# Substitutions in a minibinder against a YdhG-like protein

The target was a YdhG-like domain-containing protein from Bacillaceae. Its binding site spread across several strands and neighbouring loops, and the binder was a helical miniprotein of 70 residues.

Target sequence: MHSDVQLYFQKTKGIHLEDMQMLRHKILTALPEAKEGFEYGFPVYYMDGEPLVGYASRQKGLMFYVMDPSIVAAYHEELSTRITGKTCIIIKENSHTSKQTILRCIDKMLKDLKNKHVL

Starting binder sequence: QSARERRRHYKLTKEDWEAIAAMVSPGFRKMLAGIIDDDLIEFAEDAFGPQFADPDKVEAALEELKRQAQ

The predicted pose of the binder on its target:
């Protein structure tokens, strides 16, 4: 674990910590050759020097960032308002979208990223 | 009223938005596409420091970013 990521986890409490641990596992499992880093105050995962994904504990919820808007756009109907901007997914259910659905879409996004960026 | 409520009404100018984007490397700039003012300020707090969380300091912090972006 990158030392700044370890510090970030130590400072994070409650459900965000549990969900960050789960997201880190999902990312490293789907993208085993990705390099873990820390940039702009949150954990980031790189392939060939390019940032692909990251996550950050925010007041609105735990955010999952995908640095390729085209990957996120494919899930707009399924996720609706759980997508903010073009690249951010809020890991928090609402009346339209369950947490299970959000996490399933994230698994699919990670597969799509692997297919696009891994040789 | 509260300092938080004053910050919630702060609107970013085009120049403010451009200054934040200029401080972010190209690989991360797509992340900012379509982000609303409150979310962009929270990002700036994490990326550049706690002065962006203080409604009494945020305007000065944005002006300092504009100076650094030159």
């Amino acid at each position: 674990m990158h030392s700044d990521v370890q510090l970030y986890f130590q400072k994070t409490k409650g459900i965000h910590l549990e969900d960050m641990q789960m997201l880190r596992h999902k990312i490293l499992t789907a993208l085993p050759e990705a390099k873990e880093g820390f940039e702009y105050g949150f954990p980031v995962y790189y392939m060939d020097g390019e940032p692909l994904v990251g996550y950050a504990s925010r007041q609105k919820g735990l955010m999952f960032y995908v640095m390729d808007p085209s990957i996120v756009a494919a899930y707009h109907e399924e996720l609706s308002t759980r997508i903010t901007g073009k690249t951010c997914i809020i890991i928090k259910e609402n009346s339209h979208t369950s947490k299970q659905t959000i996490l399933r879409c994230i698994d699919k996004m990670l597969k799509d990223l692997k297919n696009k960026h891994v040789l | 009223q509260s300092a938080r409520e004053r910050r919630r009404h702060y609107k970013l100018t085009k120049e403010d938005w451009e200054a934040i984007a200029a401080m972010v490397s190209p690989g991360f700039r797509k992340m900012l596409a379509g982000i609303i003012d409150d979310d962009l300020i929270e990002f700036a707090e994490d990326a550049f420091g706690p002065q962006f969380a203080d409604p009494d300091k945020v305007e000065a912090a944005l002006e300092e970013l504009k100076r650094q972006a030159q």

In the starting design, binder F28 and M31, on helix 3, lay against a largely nonpolar target surface that included Y40, F42, Y65 and M67. Binder helix 4 brought F43 to target Y40 and F42, while its acidic D39 and D46 paired with target K60 and R58, respectively.

All structures and changes in binding described here were computed, and none was checked by experiment. Each variant was made from the best design so far and compared with it.

## G34Q

Binder G34, in helix 3, only grazed target G85 before it was replaced by glutamine. With G34Q, predicted binding went down, and the starting design was retained. The variant could not be placed reliably on the target, so its contacts offered no explanation.

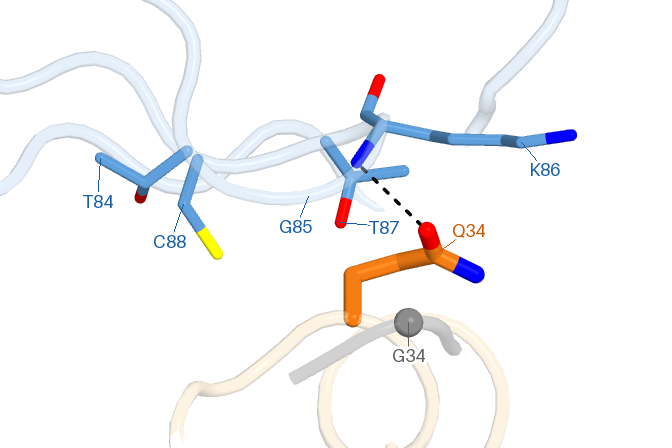
G34Q is shown with target T84, G85, K86, T87 and C88, with the old side chain in gray, the new one in orange and target residues in blue. Each close-up shows one of several predicted models, with close polar atoms joined by dashes; some don't hold up in repeat predictions, and the text doesn't count them.

## I35M

Methionine replaced binder I35, a loop residue in marginal contact with target G85. The variant's predicted affinity appeared higher than that of the starting design, and I35M was carried forward.

M35 rested against target Y65 and C88. Hydrogen bonds also formed from binder R4 to target Q59, from binder D39 to target T84, and between the backbones of binder G34 and target K86, while binder E42 no longer lay against target Q59. The longer, unbranched methionine probably reached a nonpolar surface that isoleucine could not.

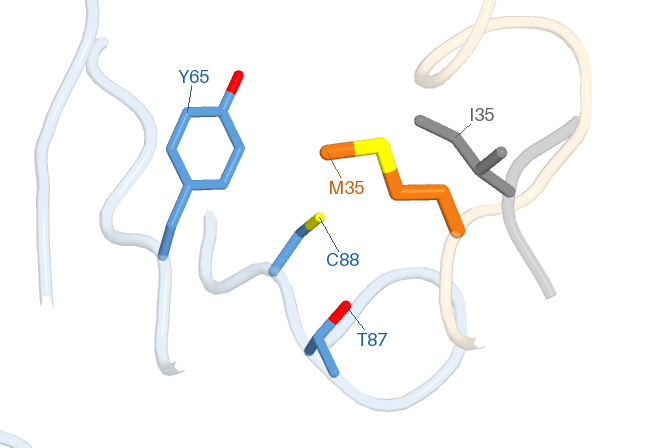
I35M is shown with target Y65, T87 and C88.

## D39P

Binder D39, in helix 4, formed a salt bridge with target K60 and a hydrogen bond to target T84. With proline in its place, the binder was predicted to fall far short of the best design so far. No dependable bound arrangement emerged. Proline lacks an amide hydrogen and restricts the backbone, so it may have distorted this part of the helix.

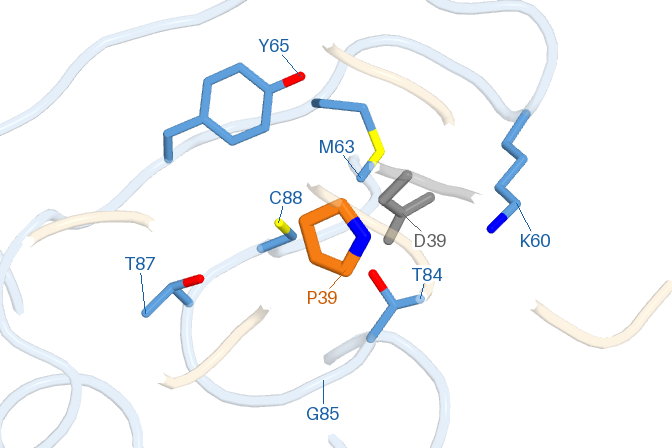
D39P is laid onto the earlier design's pose, with target residues including K60, T84 and C88.

## G34Q in the I35M background

Glutamine again replaced binder G34, which now shared a backbone hydrogen bond with target K86. Next to the best design so far, this variant was predicted to bind about equally well, and glycine was kept.

Q34 preserved that bond and lay against target P69, K86 and T87. Binder D39 gained contact with target C88 and binder E42 formed salt bridges with target R58 and K60, but binder R4 lost its hydrogen bond to target Q59. The added contacts brought no net benefit, although the neighbouring methionine seemed to make glutamine tolerable.

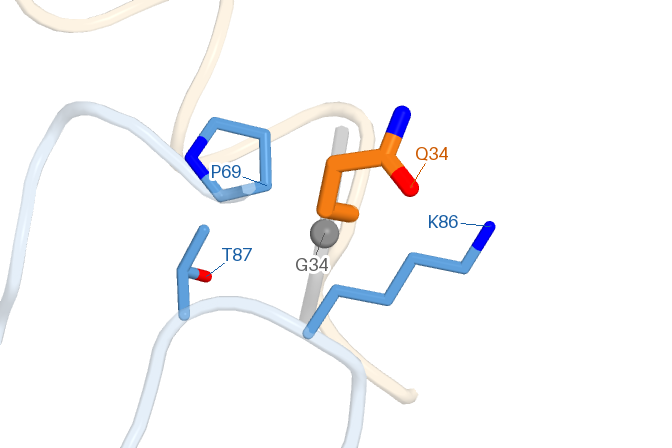
G34Q is shown with target P69, K86 and T87.

## R4N

Binder R4, in helix 1, leaned on target Q59 and hydrogen-bonded to it. When it became asparagine, computed binding stayed about level, and arginine was retained. The shorter N4 made no lasting contact with the target, suggesting that this link contributed little.

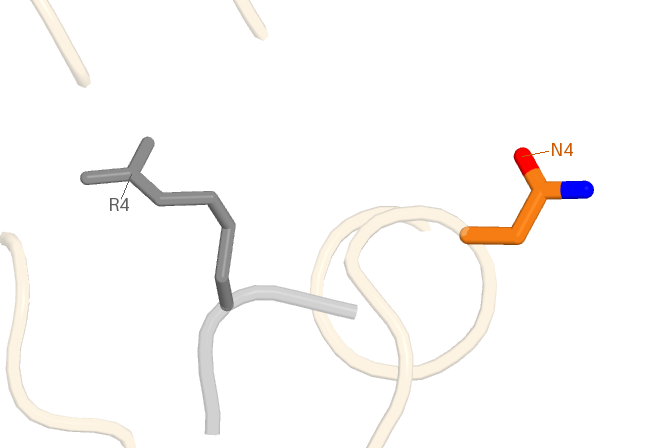
R4N is shown with the old binder laid onto the new pose and no target residue close enough to draw.

## S25V

Valine replaced binder S25, a loop residue whose backbone hydrogen-bonded to target Y40. The variant's modelled affinity seemed much the same as that of the best design so far, which kept its place. V25 made the same bond, probably because a main-chain interaction did not need the serine hydroxyl.

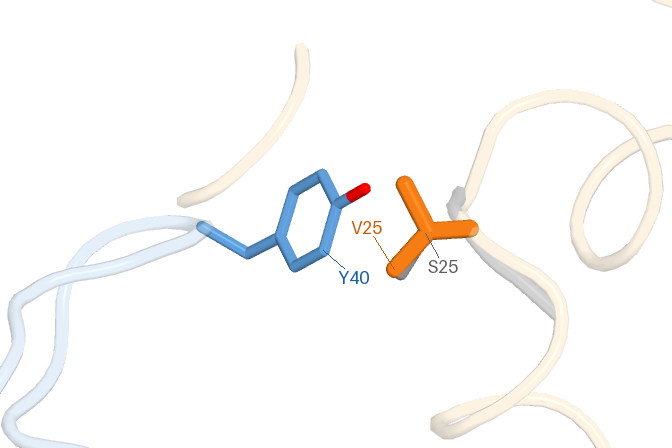
S25V is shown with target Y40.

## D39E

This substitution lengthened binder D39, the partner of target K60 and T84, while preserving its charge. With D39E included, the binder was expected to track the best design so far closely, and aspartate stayed. E39 lost the salt bridge, kept the hydrogen bond and rested against target T84 and C88. Either the new packing compensated or the salt bridge was worth little.

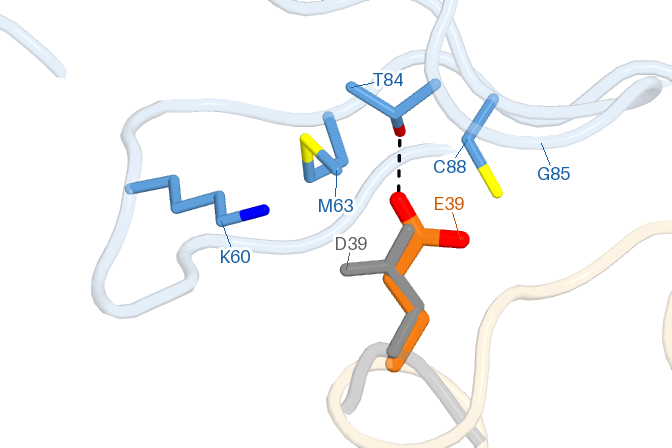
D39E is shown with target K60, M63, T84, G85 and C88.

## D39S

Serine put a small, neutral side chain where binder D39 had engaged target K60 and T84. Beside the best design so far, the variant bound about as well in the prediction and was not adopted. S39 merely brushed target T84. Both polar interactions thus appeared dispensable, which pointed to the backbone as the likely source of proline's penalty.

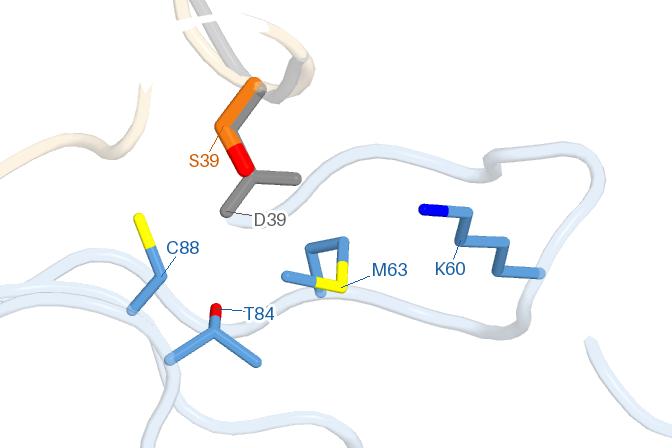
D39S is shown with target K60, M63, T84 and C88.

## K30G

Binder K30, in helix 3, lay against target P69. When glycine took its place, predicted binding hardly moved, and lysine was kept. G30 had only glancing contact with target M67 and T87. The lysine's packing was probably a minor part of the interface.

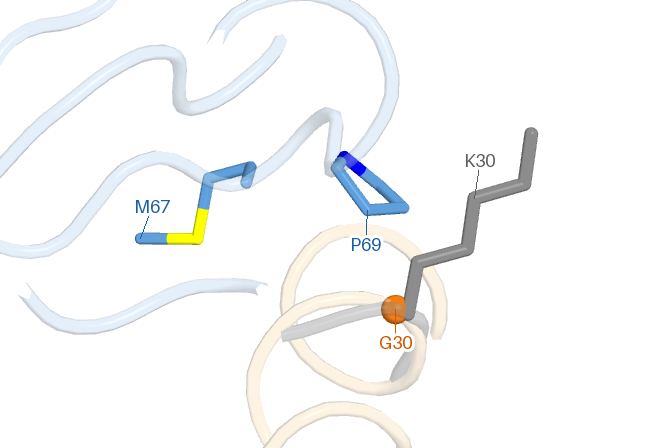
K30G is shown with target M67 and P69.

## F43R

Arginine replaced binder F43, which projected from helix 4 against target Y40 and F42. The computed affinity came out far lower than that of the best design so far, and the variant had no well-defined position on the target. Exchanging a phenyl ring for a charged group probably disrupted the aromatic cluster and imposed a cost for shielding the charge from water.

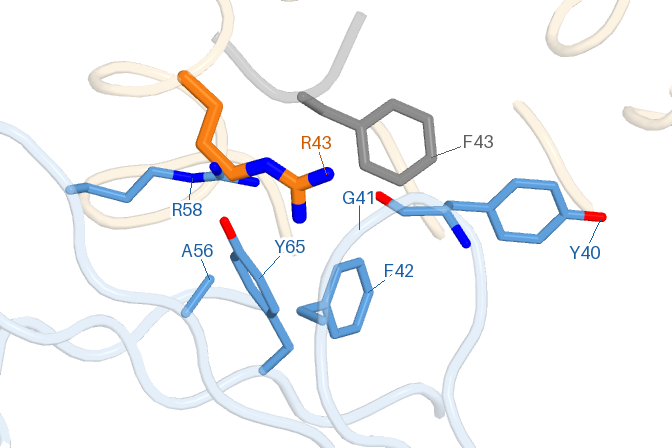
F43R is laid onto the earlier design's pose, with target residues including Y40, F42, R58 and Y65.

## V24D

Binder V24 sat in a loop against target Y40. With aspartate there, the binder was predicted to underperform the best design so far by a wide margin.

D24 made no persistent target contact, and the hydrogen bonds from binder S25 to target Y40 and from binder R4 to target Q59 disappeared. New contacts of binder S25 with target P51 and binder F28 with target Y46 did not make up the loss. The carboxylate likely preferred water to the tyrosine ring, unseating the loop.

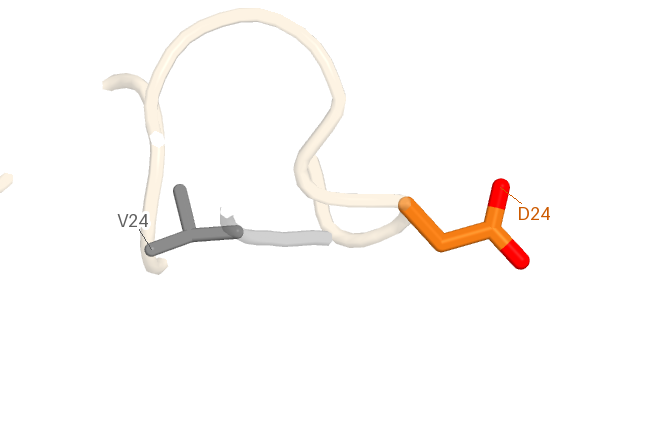
V24D is shown with the old binder laid onto the new pose and no target residue near enough to draw.

## E42D

Binder E42, resting against target R58 from helix 4, was shortened to aspartate. Next to the best design so far, the variant was predicted to bind better, and I35M+E42D was carried forward.

D42 still lay against target R58, and binder D39 gained contact with target C88. A shorter, less flexible acid may have fitted this basic edge of the site more closely, though the small change in contacts left the cause uncertain.

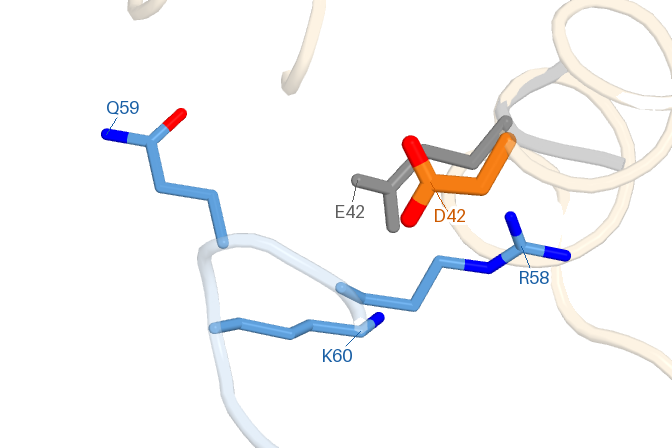
E42D is shown with target R58, Q59 and K60.

## I36E

Binder I36, a loop residue touching target T84, was changed to glutamate. Predicted binding fell, so isoleucine stayed.

E36 only skimmed target K60 and T84, and binder M35 lost its packing with target Y65 and C88. The backbone bond to target K86 shifted from binder G34 to A33, while binder F28 and M31 gained contact with target Y46 and F42, respectively. The nonpolar isoleucine had probably helped hold the loop, and its methionine, in place.

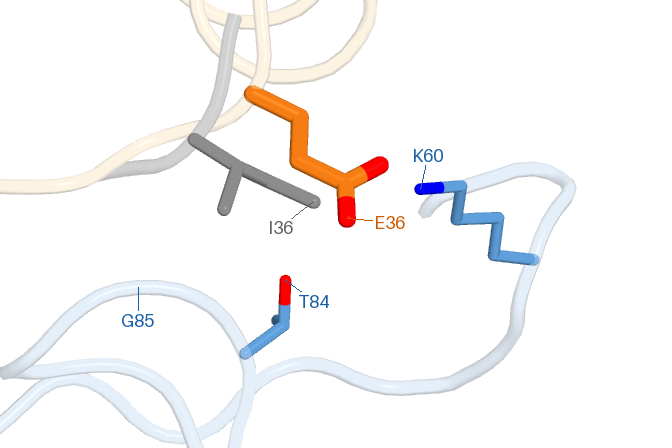
I36E is shown with target K60, T84 and G85.

## D38E

Glutamate replaced binder D38, a helix 4 residue salt-bridged to target K60. Predicted affinity seemed essentially unchanged, and the substitution was not kept. E38 made the same salt bridge, presumably because the flexible lysine could accommodate either length of acid.

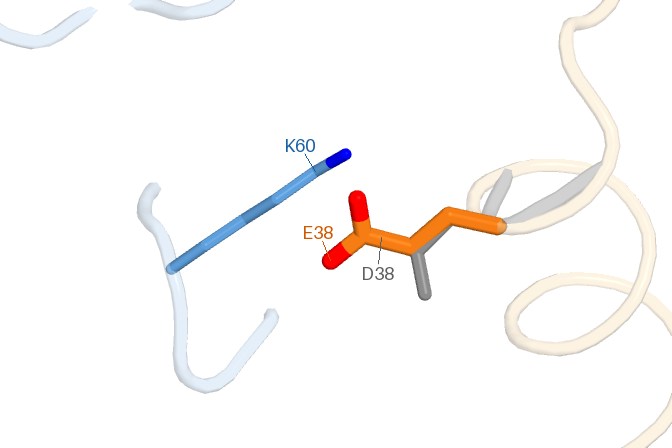
D38E is shown with target K60.

## S25G

Glycine removed the side chain of binder S25, whose backbone bonded to target Y40. With S25G included, the binder was predicted to run about level with the best design so far, and serine remained. The hydrogen bond persisted, as it had with valine, again suggesting that the side chain mattered little.

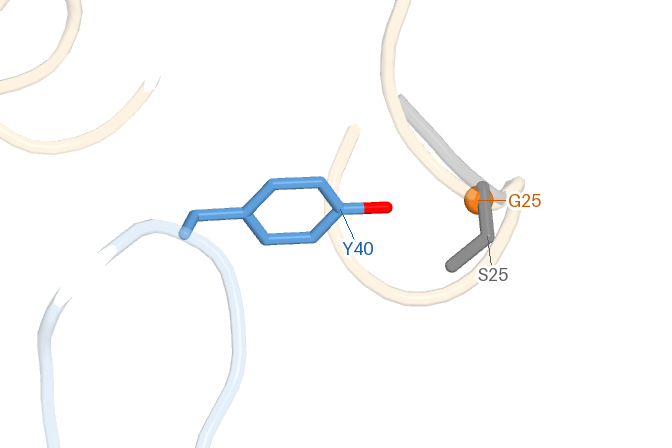
S25G is shown with target Y40.

## W17R

Binder W17, in helix 2, had no sustained contact with the target and was replaced by arginine. Compared with the best design so far, the variant was predicted to bind better, and the substitution was kept. R17 did not engage the target steadily either, so contacts did not explain the gain. An indirect effect on the binder's fold or surface charge was possible.

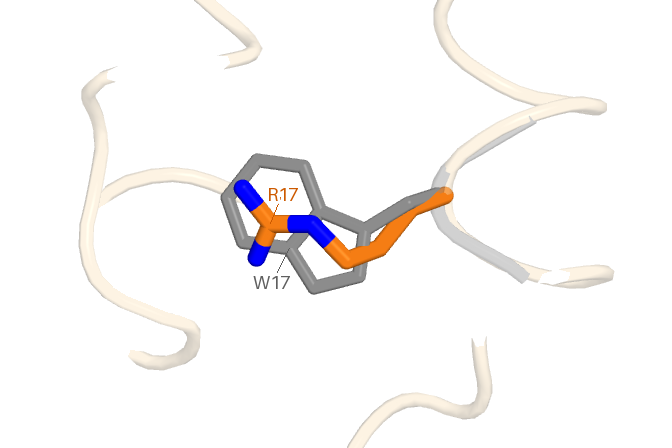
W17R is shown with no target residue close enough to draw.

## The final design and what the predictions favored

The best design overall was W17R+I35M+E42D. Its predicted binding was far better than that of the starting design, and its interface was modelled with confidence.

Final binder sequence: QSARERRRHYKLTKEDREAIAAMVSPGFRKMLAGMIDDDLIDFAEDAFGPQFADPDKVEAALEELKRQAQ

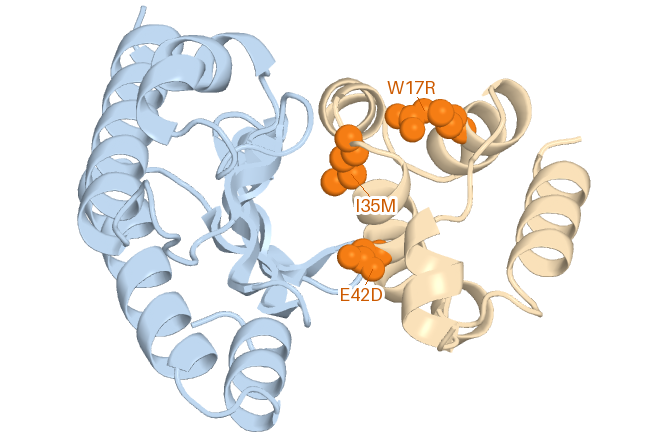
The whole final complex is shown with the target in pale blue, the binder in pale orange and the side chains that differ from the start as orange spheres.

The predictions favored nonpolar side chains over the target's aromatic surface: binder V24 against target Y40, an aromatic F43 against target Y40 and F42, and a flexible M35 reaching target Y65 and C88, with binder I36 beside it. Binder F28, M31 and A47 also lined this surface but were never varied. Backbone hydrogen bonds tied binder positions 25 and 34 to target Y40 and K86. Position 25 accepted both valine and glycine, whereas glutamine at 34 was tolerated only alongside M35.

Along the basic edge, binder D38, D39, D42 and D46 faced target R58 and K60. Aspartate was favored over glutamate at 42, either acid served at 38, and 39 needed no charge. Away from the interface, arginine was preferred to tryptophan at binder position 17. Above all, the predictions favored keeping proline out of binder position 39 and avoiding charged replacements for the nonpolar residues at 24, 36 and 43.